Student: The site on this target includes a tryptophan on a strand, the largest side chain a binder can meet. What protein is it in?

Tutor: A fibronectin type-III domain of human usherin. The binder is a nanobody. Structures and outcomes here are all computed, so each verdict on binding is a prediction from a modelled interface, not a measurement.

Student: The target's sequence is: EVSPPDLWAVSATQMNVCWSPPTVQNGKITKYLVRYDNKESLAGQGLCLLVSHLQPYSQYNFSLVACTNGGCTASVSKSAWTMEALPE

The starting nanobody is: QVKLQESGGGLVQPGGSLRLSCASSVPISSFKFMGWYRQAPGKQRELVAGILSGGGTSYADSVKGRFTISRDDAKNTVFLQMNSLTTEDTAVYYCNAVLKIGDGFEPYWGQGTQVTVSS

Backbone model:
């Protein structure tokens, strides 16, 4: 129903999370949220969100939440890795 | 090899305008996503504006209504029109493109172009 977002790392600490509007909306989309690490980040009416402050070389799971006035539906999760950083 | 080349940066007074261009060595119709990011000294890189292959756009709240992303597939170029500039827009602006390869995505970045807004 709601497809999981597309993910690509932009750095060791940042992940770009992008999506397309659902093909079957059953109303007008009022907002999108991105879920990860027991957090939700508001993306509003946008189609991408840059998630920052992540750990290097770590796997994160993201899901998309799409909302109408009738409620919200979450996608299944999709995972991706952040990039490596220099050793310390 | 995908190469992205930014141009159009420079020094501008507050209230002024600039238009950034990002030329691609391959057809931009190939990309899932193209966008502009910026990074000011001491700050994390932030998404400024993006355009998806389906034509949908996204903007940072701080630039909404002032900046416009557009694409010209015939010229293999993405543009960022920046109006009503303020000193807070001072940053290096990077063009980004993402190609779907197999089951994954490969990001490509330009070298960046400096935008400086000062009186």
């Amino acid at each position: 129903e709601v497809s999981p977002p597309d993910l690509w790392a932009v750095s060791a600490t940042q992940m770009n999370v992008c999506w397309s509007p659902p093909t079957v909306q059953n109303g007008k989309i009022t907002k999108y949220l991105v879920r990860y690490d027991n957090k939700e980040s508001l993306a509003g009416q946008g189609l991408c969100l840059l998630v920052s402050h992540l750990q290097p070389y770590s796997q994160y799971n993201f899901s998309l939440v799409a909302c109408t006035n009738g409620g919200c539906t979450a996608s299944v999760s999709k995972s991706a890795w952040t990039m490596e950083a220099l050793p310390e | 090899q995908v190469k992205l080349q930014e141009s159009g940066g420079g020094l501008v007074q507050p209230g002024g305008s600039l238009r950034l261009s990002c030329a691609s060595s391959v057809p931009i119709s190939s990309f899932k996503f193209m966008g502009w990011y910026r990074q000011a000294p001491g700050k994390q890189r932030e998404l400024v504006a993006g355009i998806l292959s389906g034509g949908g756009t996204s903007y940072a709240d701080s630039v909404k209504g002032r900046f416009t992303i557009s694409r010209d597939d015939a010229k293999n170029t993405v543009f960022l029109q920046m109006n009503s500039l303020t000193t807070e827009d001072t940053a290096v602006y990077y063009c980004n493109a993402v190609l779907k390869i197999g089951d994954g995505f490969e990001p490509y970045w330009g070298q960046g172009t400096q935008v400086t807004v000062s009186s």

Where do they meet?

Tutor: Numbering sequentially along each chain, with no antibody scheme, that tryptophan is the target's Trp8. The binder's Phe33, Val98 and Phe105 lie against it. The binder's Lys32 forms a salt bridge with target Asp6, CDR2 meets the loop carrying target Gly46 and Leu47, and the framework reaches target Val10, Gln14, Asn16, Leu50 and His53.

Student: The first trial is L52I in the binder's CDR2, where leucine rests on target Leu47. What happens?

Tutor: Predicted binding is essentially unchanged. Isoleucine keeps that contact, probably because it is just as large and oily. The starting sequence remains the best design so far.

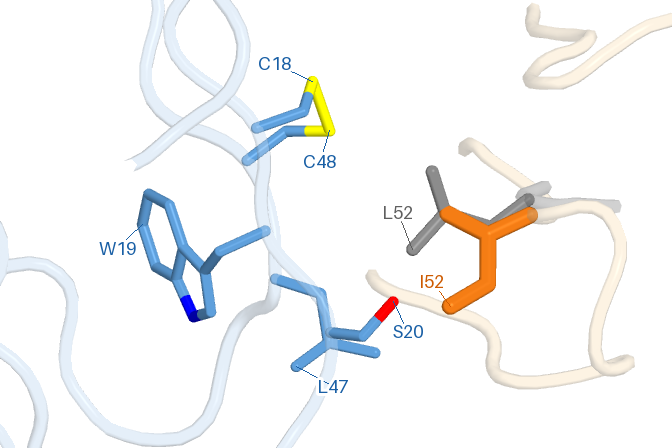
L52I near target Cys18, Leu47 and Cys48, with the old side chain gray, the new one orange and target residues blue. Here and below, any dashes link polar atoms that lie close in one sampled model; some don't hold up in repeat predictions, and the text doesn't count them.

Student: Next is F33V in CDR1. The phenylalanine touches target Trp8, Cys18 and Cys48.

Tutor: Predicted affinity falls, and the complex has no reliable pose. Valine is probably too short to span those three residues.

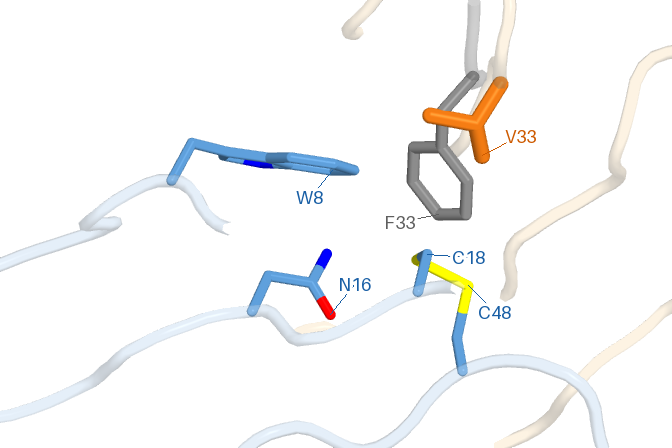
F33V with target Trp8, Cys18 and Cys48.

Student: And F33M, replacing the same ring with a longer chain?

Tutor: This is expected to be a weaker binder, also with an uncertain placement. Methionine is nonpolar but flexible, which suggests the patch suits a broad, rigid ring. Phe33 stays.

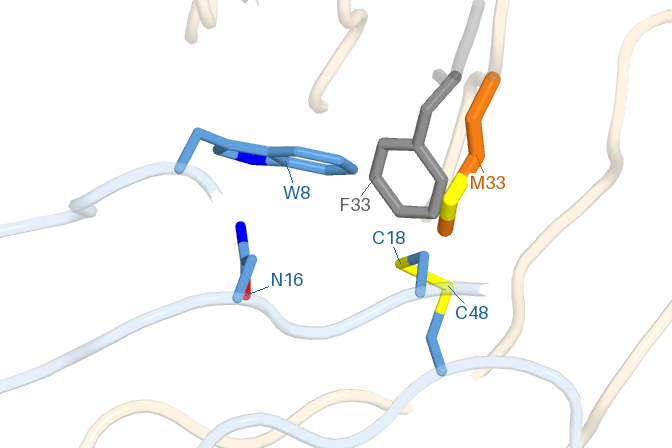
F33M beside target Trp8, Cys18 and Cys48.

Student: Suppose F33V comes with N96L and V98F in CDR3. Asn96 has no lasting target contact, and Val98 touches target Trp8.

Tutor: Predicted binding is greatly reduced, with no dependable pose. The drop exceeds that of F33V alone, so the CDR3 pair seems to add harm, though their shares are unknown.

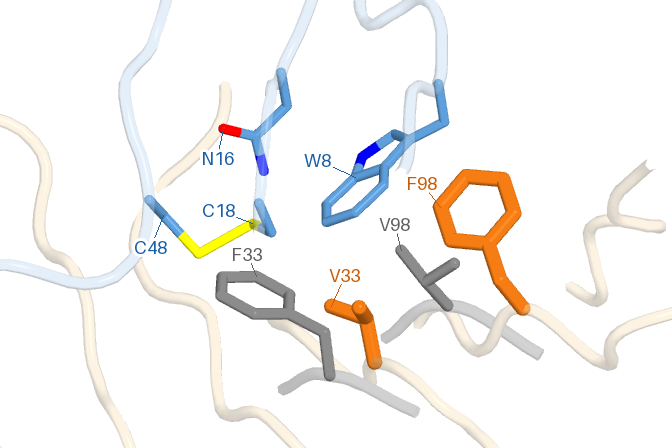
F33V and V98F with target Trp8, Asn16, Cys18 and Cys48.

Student: What about L52P, at the leucine that meets target Leu47?

Tutor: It is predicted to weaken binding, and the model cannot settle on an arrangement. Proline has less reach and restricts the backbone, which may distort CDR2.

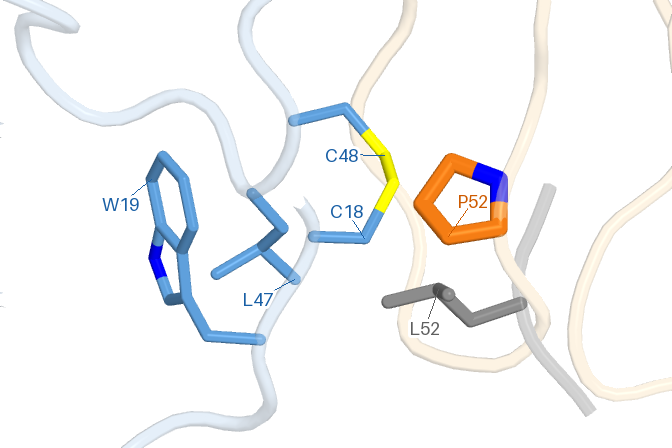
L52P near target Cys18, Trp19, Leu47 and Cys48.

Student: F105S replaces a CDR3 ring that lies on target Asp6 and Trp8.

Tutor: Predicted affinity rises, making this the best design so far. Serine still touches Trp8. The binder's Lys32 now packs against Asp6, and its Tyr37 against target Val10 and Asn16. Perhaps the bulky ring was keeping neighbouring residues from settling onto the target.

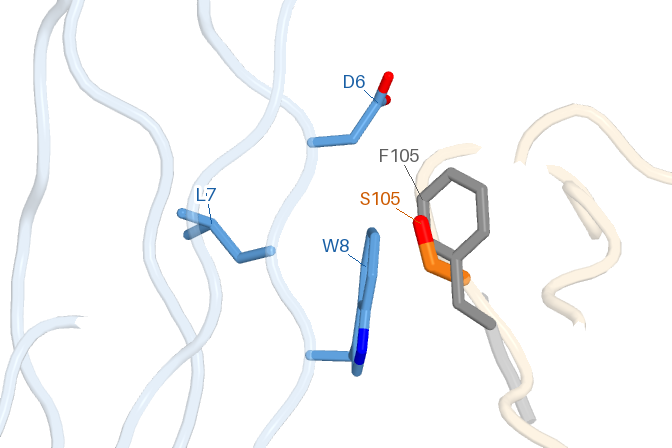
F105S with target Asp6, Leu7 and Trp8.

Student: With Ser105 carried forward, take L52I, G56I and S58A in CDR2. Leu52 touches target Leu47, Gly56 grazes it, and Ser58 both touches it and hydrogen-bonds to its backbone.

Tutor: Predicted binding is reduced. Ile52 and Ile56 both meet Leu47 and reach target Ser20 and Pro21 respectively, but Ala58 loses steady contact. Packing on target Leu50 also goes, as does Ser105's contact with Trp8. The missing hydrogen bond is a plausible cause, though this trial cannot isolate it.

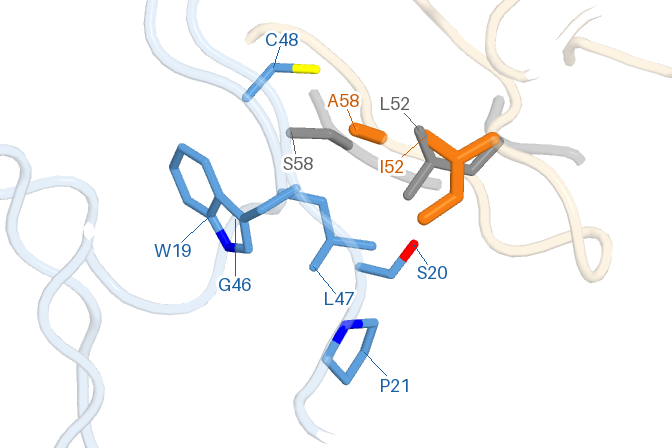
L52I and S58A with target Ser20, Pro21, Gly46 and Leu47.

Student: How about L52F, V98A and L99E? Leu52 sits on target Leu47 and Val98 on target Trp8, while Leu99 in CDR3 makes no regular contact.

Tutor: This is expected to be a much weaker binder, and it has no trustworthy pose. Alanine might leave a gap beside Trp8, but no single mutation can be blamed.

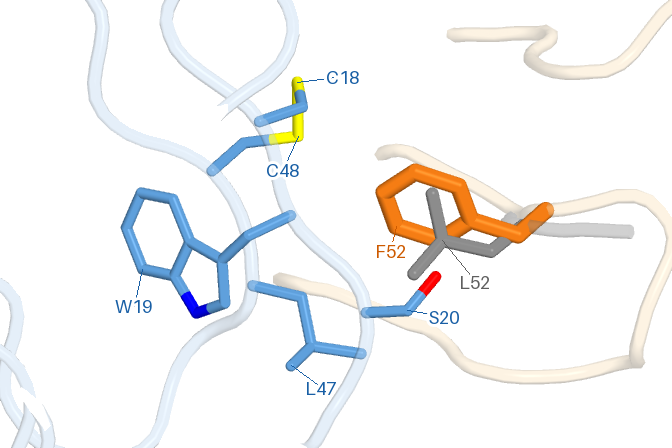
L52F near target Cys18, Leu47 and Cys48.

Student: Then S58H, at the serine bonded to the backbone of target Leu47?

Tutor: Predicted binding is improved, and His58 joins the best design so far. It hydrogen-bonds to the backbones of both target Leu47 and Cys48 and packs against Cys48. The binder's Tyr37 gains a hydrogen bond to target Trp8 while leaving Leu50. A larger polar side chain seems to suit this exposed backbone.

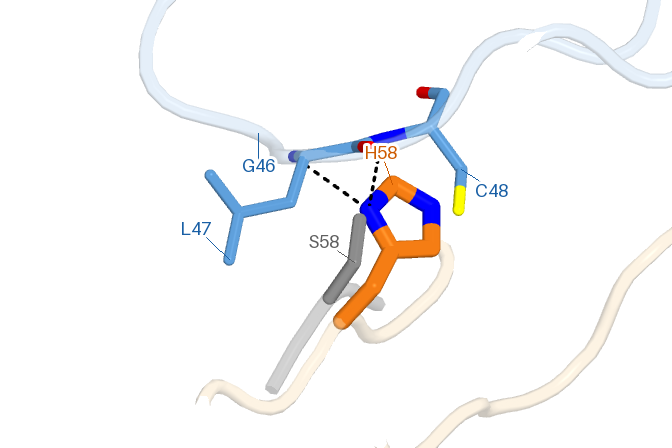
S58H with target Gly46, Leu47 and Cys48.

Student: F33E puts a charge in place of the ring that touches target Trp8, Cys18 and Cys48.

Tutor: Predicted affinity falls sharply, and no convincing pose emerges. Burying a carboxylate against nonpolar residues would strip away its water with little in return.

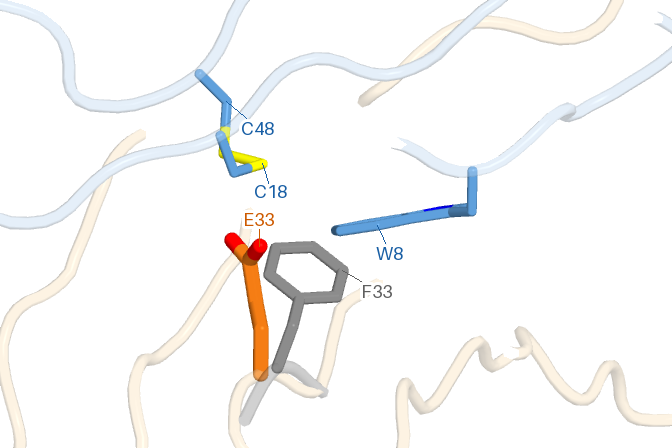
F33E, laid onto the earlier design's pose, with target Trp8, Cys18 and Cys48.

Student: Does F33D, a shorter acid facing the same three residues, behave differently?

Tutor: It too is predicted to weaken binding greatly, with the placement unresolved. Aspartate probably pays the same price for its charge while filling less space. Phe33 is kept.

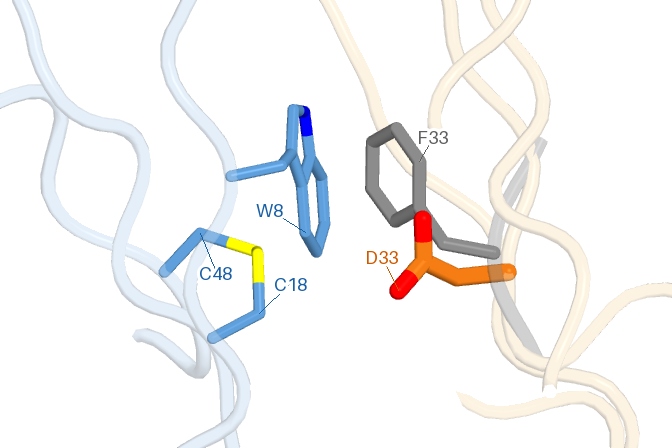
F33D, laid onto the earlier design's pose, beside target Trp8, Cys18 and Cys48.

Student: H58P replaces the histidine bonded to the backbones of target Leu47 and Cys48.

Tutor: Expect a weaker binder. Proline still touches Cys48, but its side chain cannot hydrogen-bond, which likely explains the drop. The binder's Phe33 also loses Cys48, and its framework Leu47 loses target Leu50.

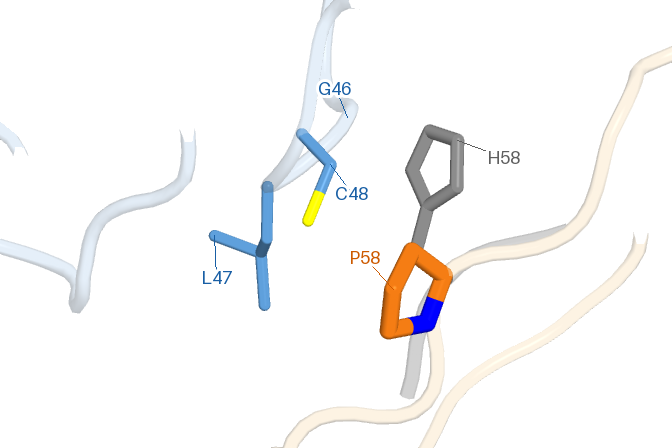
H58P with target Gly46, Leu47 and Cys48.

Student: What does G56L do by itself? That CDR2 glycine only brushes target Leu47.

Tutor: It is predicted to strengthen binding, so the best design so far now carries Ser105, His58 and Leu56. Leucine lies against target Pro21 and Leu47, and the binder's Tyr37 regains target Leu50. It probably covers nonpolar surface that glycine left open. Ile56 reached the same pair earlier, but alongside the loss of Ser58.

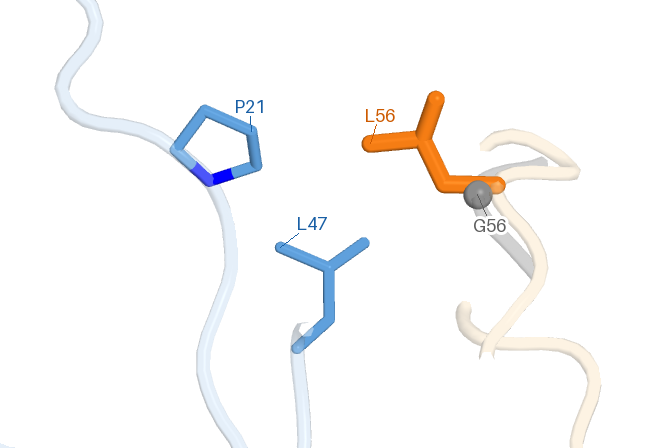
G56L with target Pro21 and Leu47.

Student: Now T57V, N96D and P107K. Thr57 in CDR2 skims target Leu47. In CDR3, Asn96 by now hydrogen-bonds to target Trp8, and Pro107 rests against it.

Tutor: Predicted binding is greatly reduced. Val57 still skims Leu47 and Lys107 touches Trp8, but Asp96 hardly reaches it. The binder's Tyr37 loses its bond to Trp8 and its packing on target Asn16, and its Arg45 leaves target Val10. Two new charges around the tryptophan may be responsible, though the mutations are not separated.

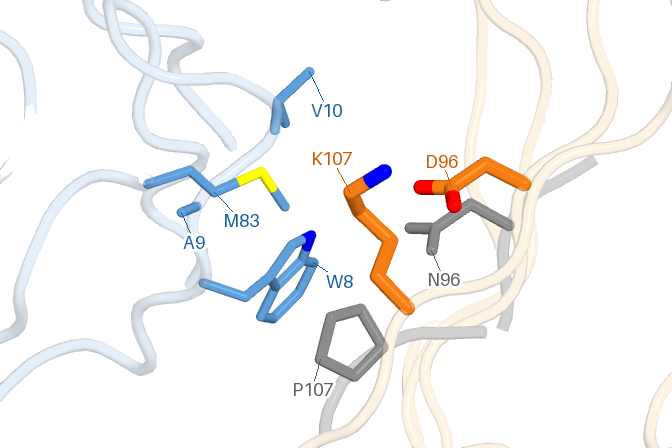
P107K and N96D with target Trp8, Ala9 and Val10.

Student: And P107R alone, replacing that proline on target Trp8?

Tutor: Predicted affinity falls steeply, and the pose becomes unreliable. Arginine can stack on tryptophan in other settings, but here proline's compact ring may be needed to fit the space or to shape CDR3.

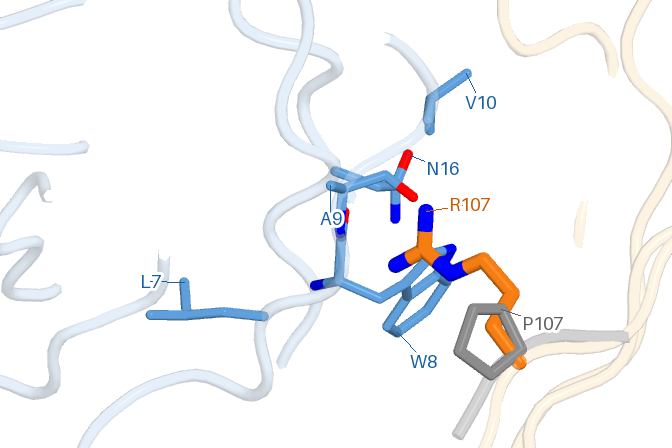
P107R, laid onto the earlier design's pose, with target Trp8, Ala9 and Val10.

Student: V98T keeps nearly the shape of the valine that touches target Trp8.

Tutor: It is expected to be a far weaker binder. Threonine still touches Trp8, but the binder's Tyr37 loses its bond to Trp8 and its packing on target Asn16, and Lys32 stops packing on target Asp6. A hydroxyl in place of a methyl seems costly against this ring.

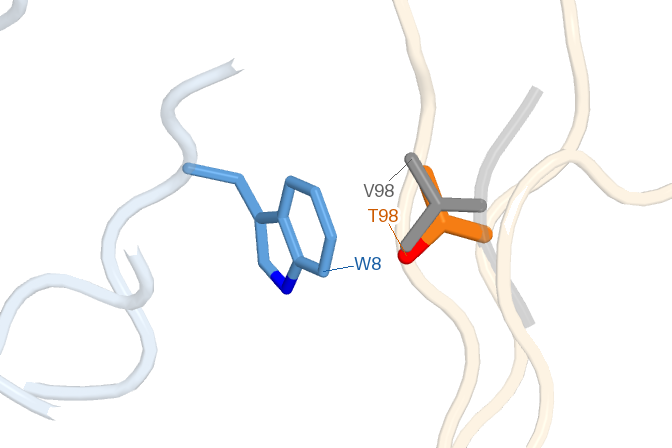
V98T beside target Trp8.

Student: What about V98L, which keeps that Trp8 contact nonpolar?

Tutor: Predicted binding is reduced, though less than with threonine. Leucine reaches target Asp6 as well as Trp8. However, the binder's Tyr37 loses its Trp8 bond and its contact with target Val10, and its Asp103 loses a backbone hydrogen bond with target Lys78. The extra bulk may shift the interface, so size appears to matter too. Val98 stays.

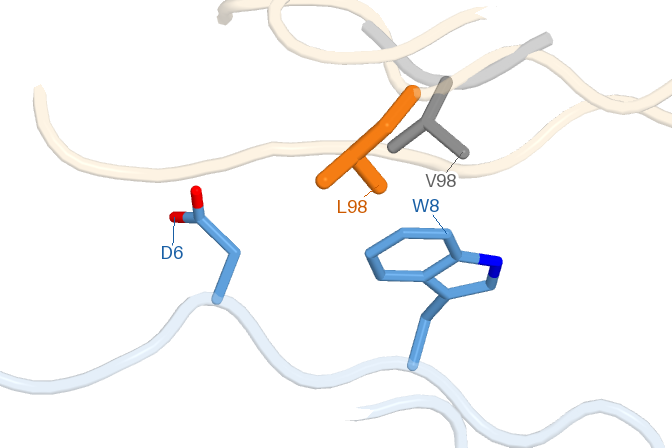
V98L with target Asp6 and Trp8.

Student: Consider L52F, S105N and P107Y. Leu52 touches target Leu47, and the other two touch target Trp8.

Tutor: The set is predicted to weaken binding severely. Phe52 meets target Cys18 and Leu47, and Tyr107 stays on Trp8, but Asn105 only grazes target Leu7. The hydrogen bonds from the binder's Asn96 and Asp103 disappear, along with Tyr37's packing on Leu50. Given P107R, losing the proline is a reasonable suspect.

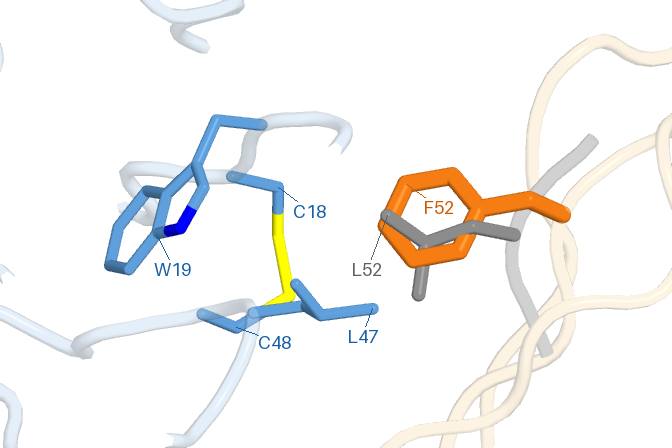
L52F with target Cys18, Trp19, Leu47 and Cys48.

Student: And L52F with G54S and E106Y? Leu52 is on target Leu47, while Gly54 in CDR2 and Glu106 in CDR3 have no steady contacts.

Tutor: Predicted affinity rises, and all three are kept. Phe52 spans target Cys18, Leu47 and Cys48, while Ser54 and Tyr106 stay clear of the target. The binder's Lys100 takes over from Lys32 in packing on target Asp6, Phe33 leaves Cys18, and Asn96 loses its Trp8 bond. The wider ring may help, but L52F is never tested alone, and the other two could act indirectly. The result does suggest that the earlier L52F combinations suffered from their other mutations.

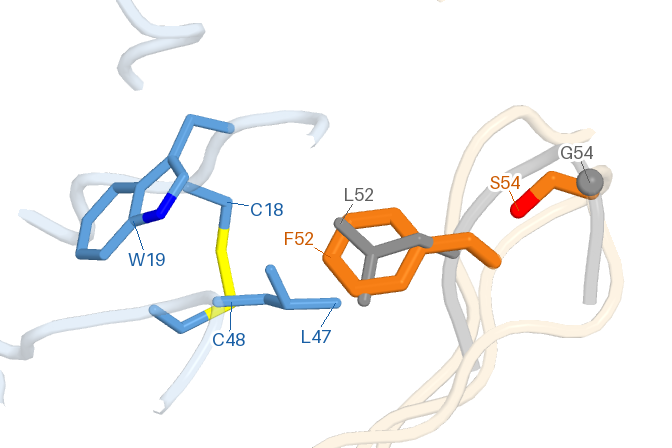
L52F and G54S near target Cys18, Leu47 and Cys48.

Student: Which design is best overall?

Tutor: That one, carrying L52F, G54S, G56L, S58H, F105S and E106Y. It is expected to be a much stronger binder than the start, and its modelled interface is confident.

Its sequence is: QVKLQESGGGLVQPGGSLRLSCASSVPISSFKFMGWYRQAPGKQRELVAGIFSSGLTHYADSVKGRFTISRDDAKNTVFLQMNSLTTEDTAVYYCNAVLKIGDGSYPYWGQGTQVTVSS

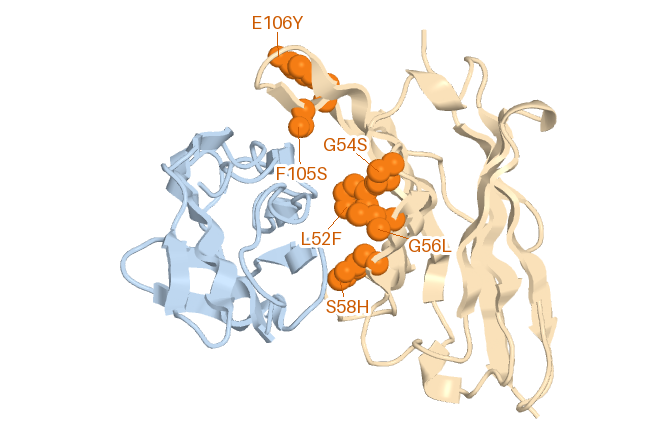
The whole final complex, with the target pale blue, the binder pale orange and side chains that differ from the start as orange spheres.

Student: So what does this target want from a binder?

Tutor: The predictions favor a close, mostly nonpolar fit around target Trp8: the binder's aromatic Phe33, compact Val98 and Pro107, and a small serine at 105 in place of a ring. At the target's Leu47 loop and nearby Pro21, they favor hydrophobic side chains at binder positions 52 and 56, with a histidine at 58 bonding to the target's backbone.

In the final model, the binder's Lys32 and Lys100 form salt bridges with target Asp6, although Lys100 lies near the like charge of target Lys78. Framework Tyr37, Gln44, Arg45 and Trp109 together cover target Val10, Gln14 and Asn16, with Tyr37 also bonding to Trp8, but no trial mutates these residues.

The predictions argue against giving up the ring at 33, especially for an acid, against a polar or larger residue at 98, against replacing Pro107, and against proline at 52 or 58.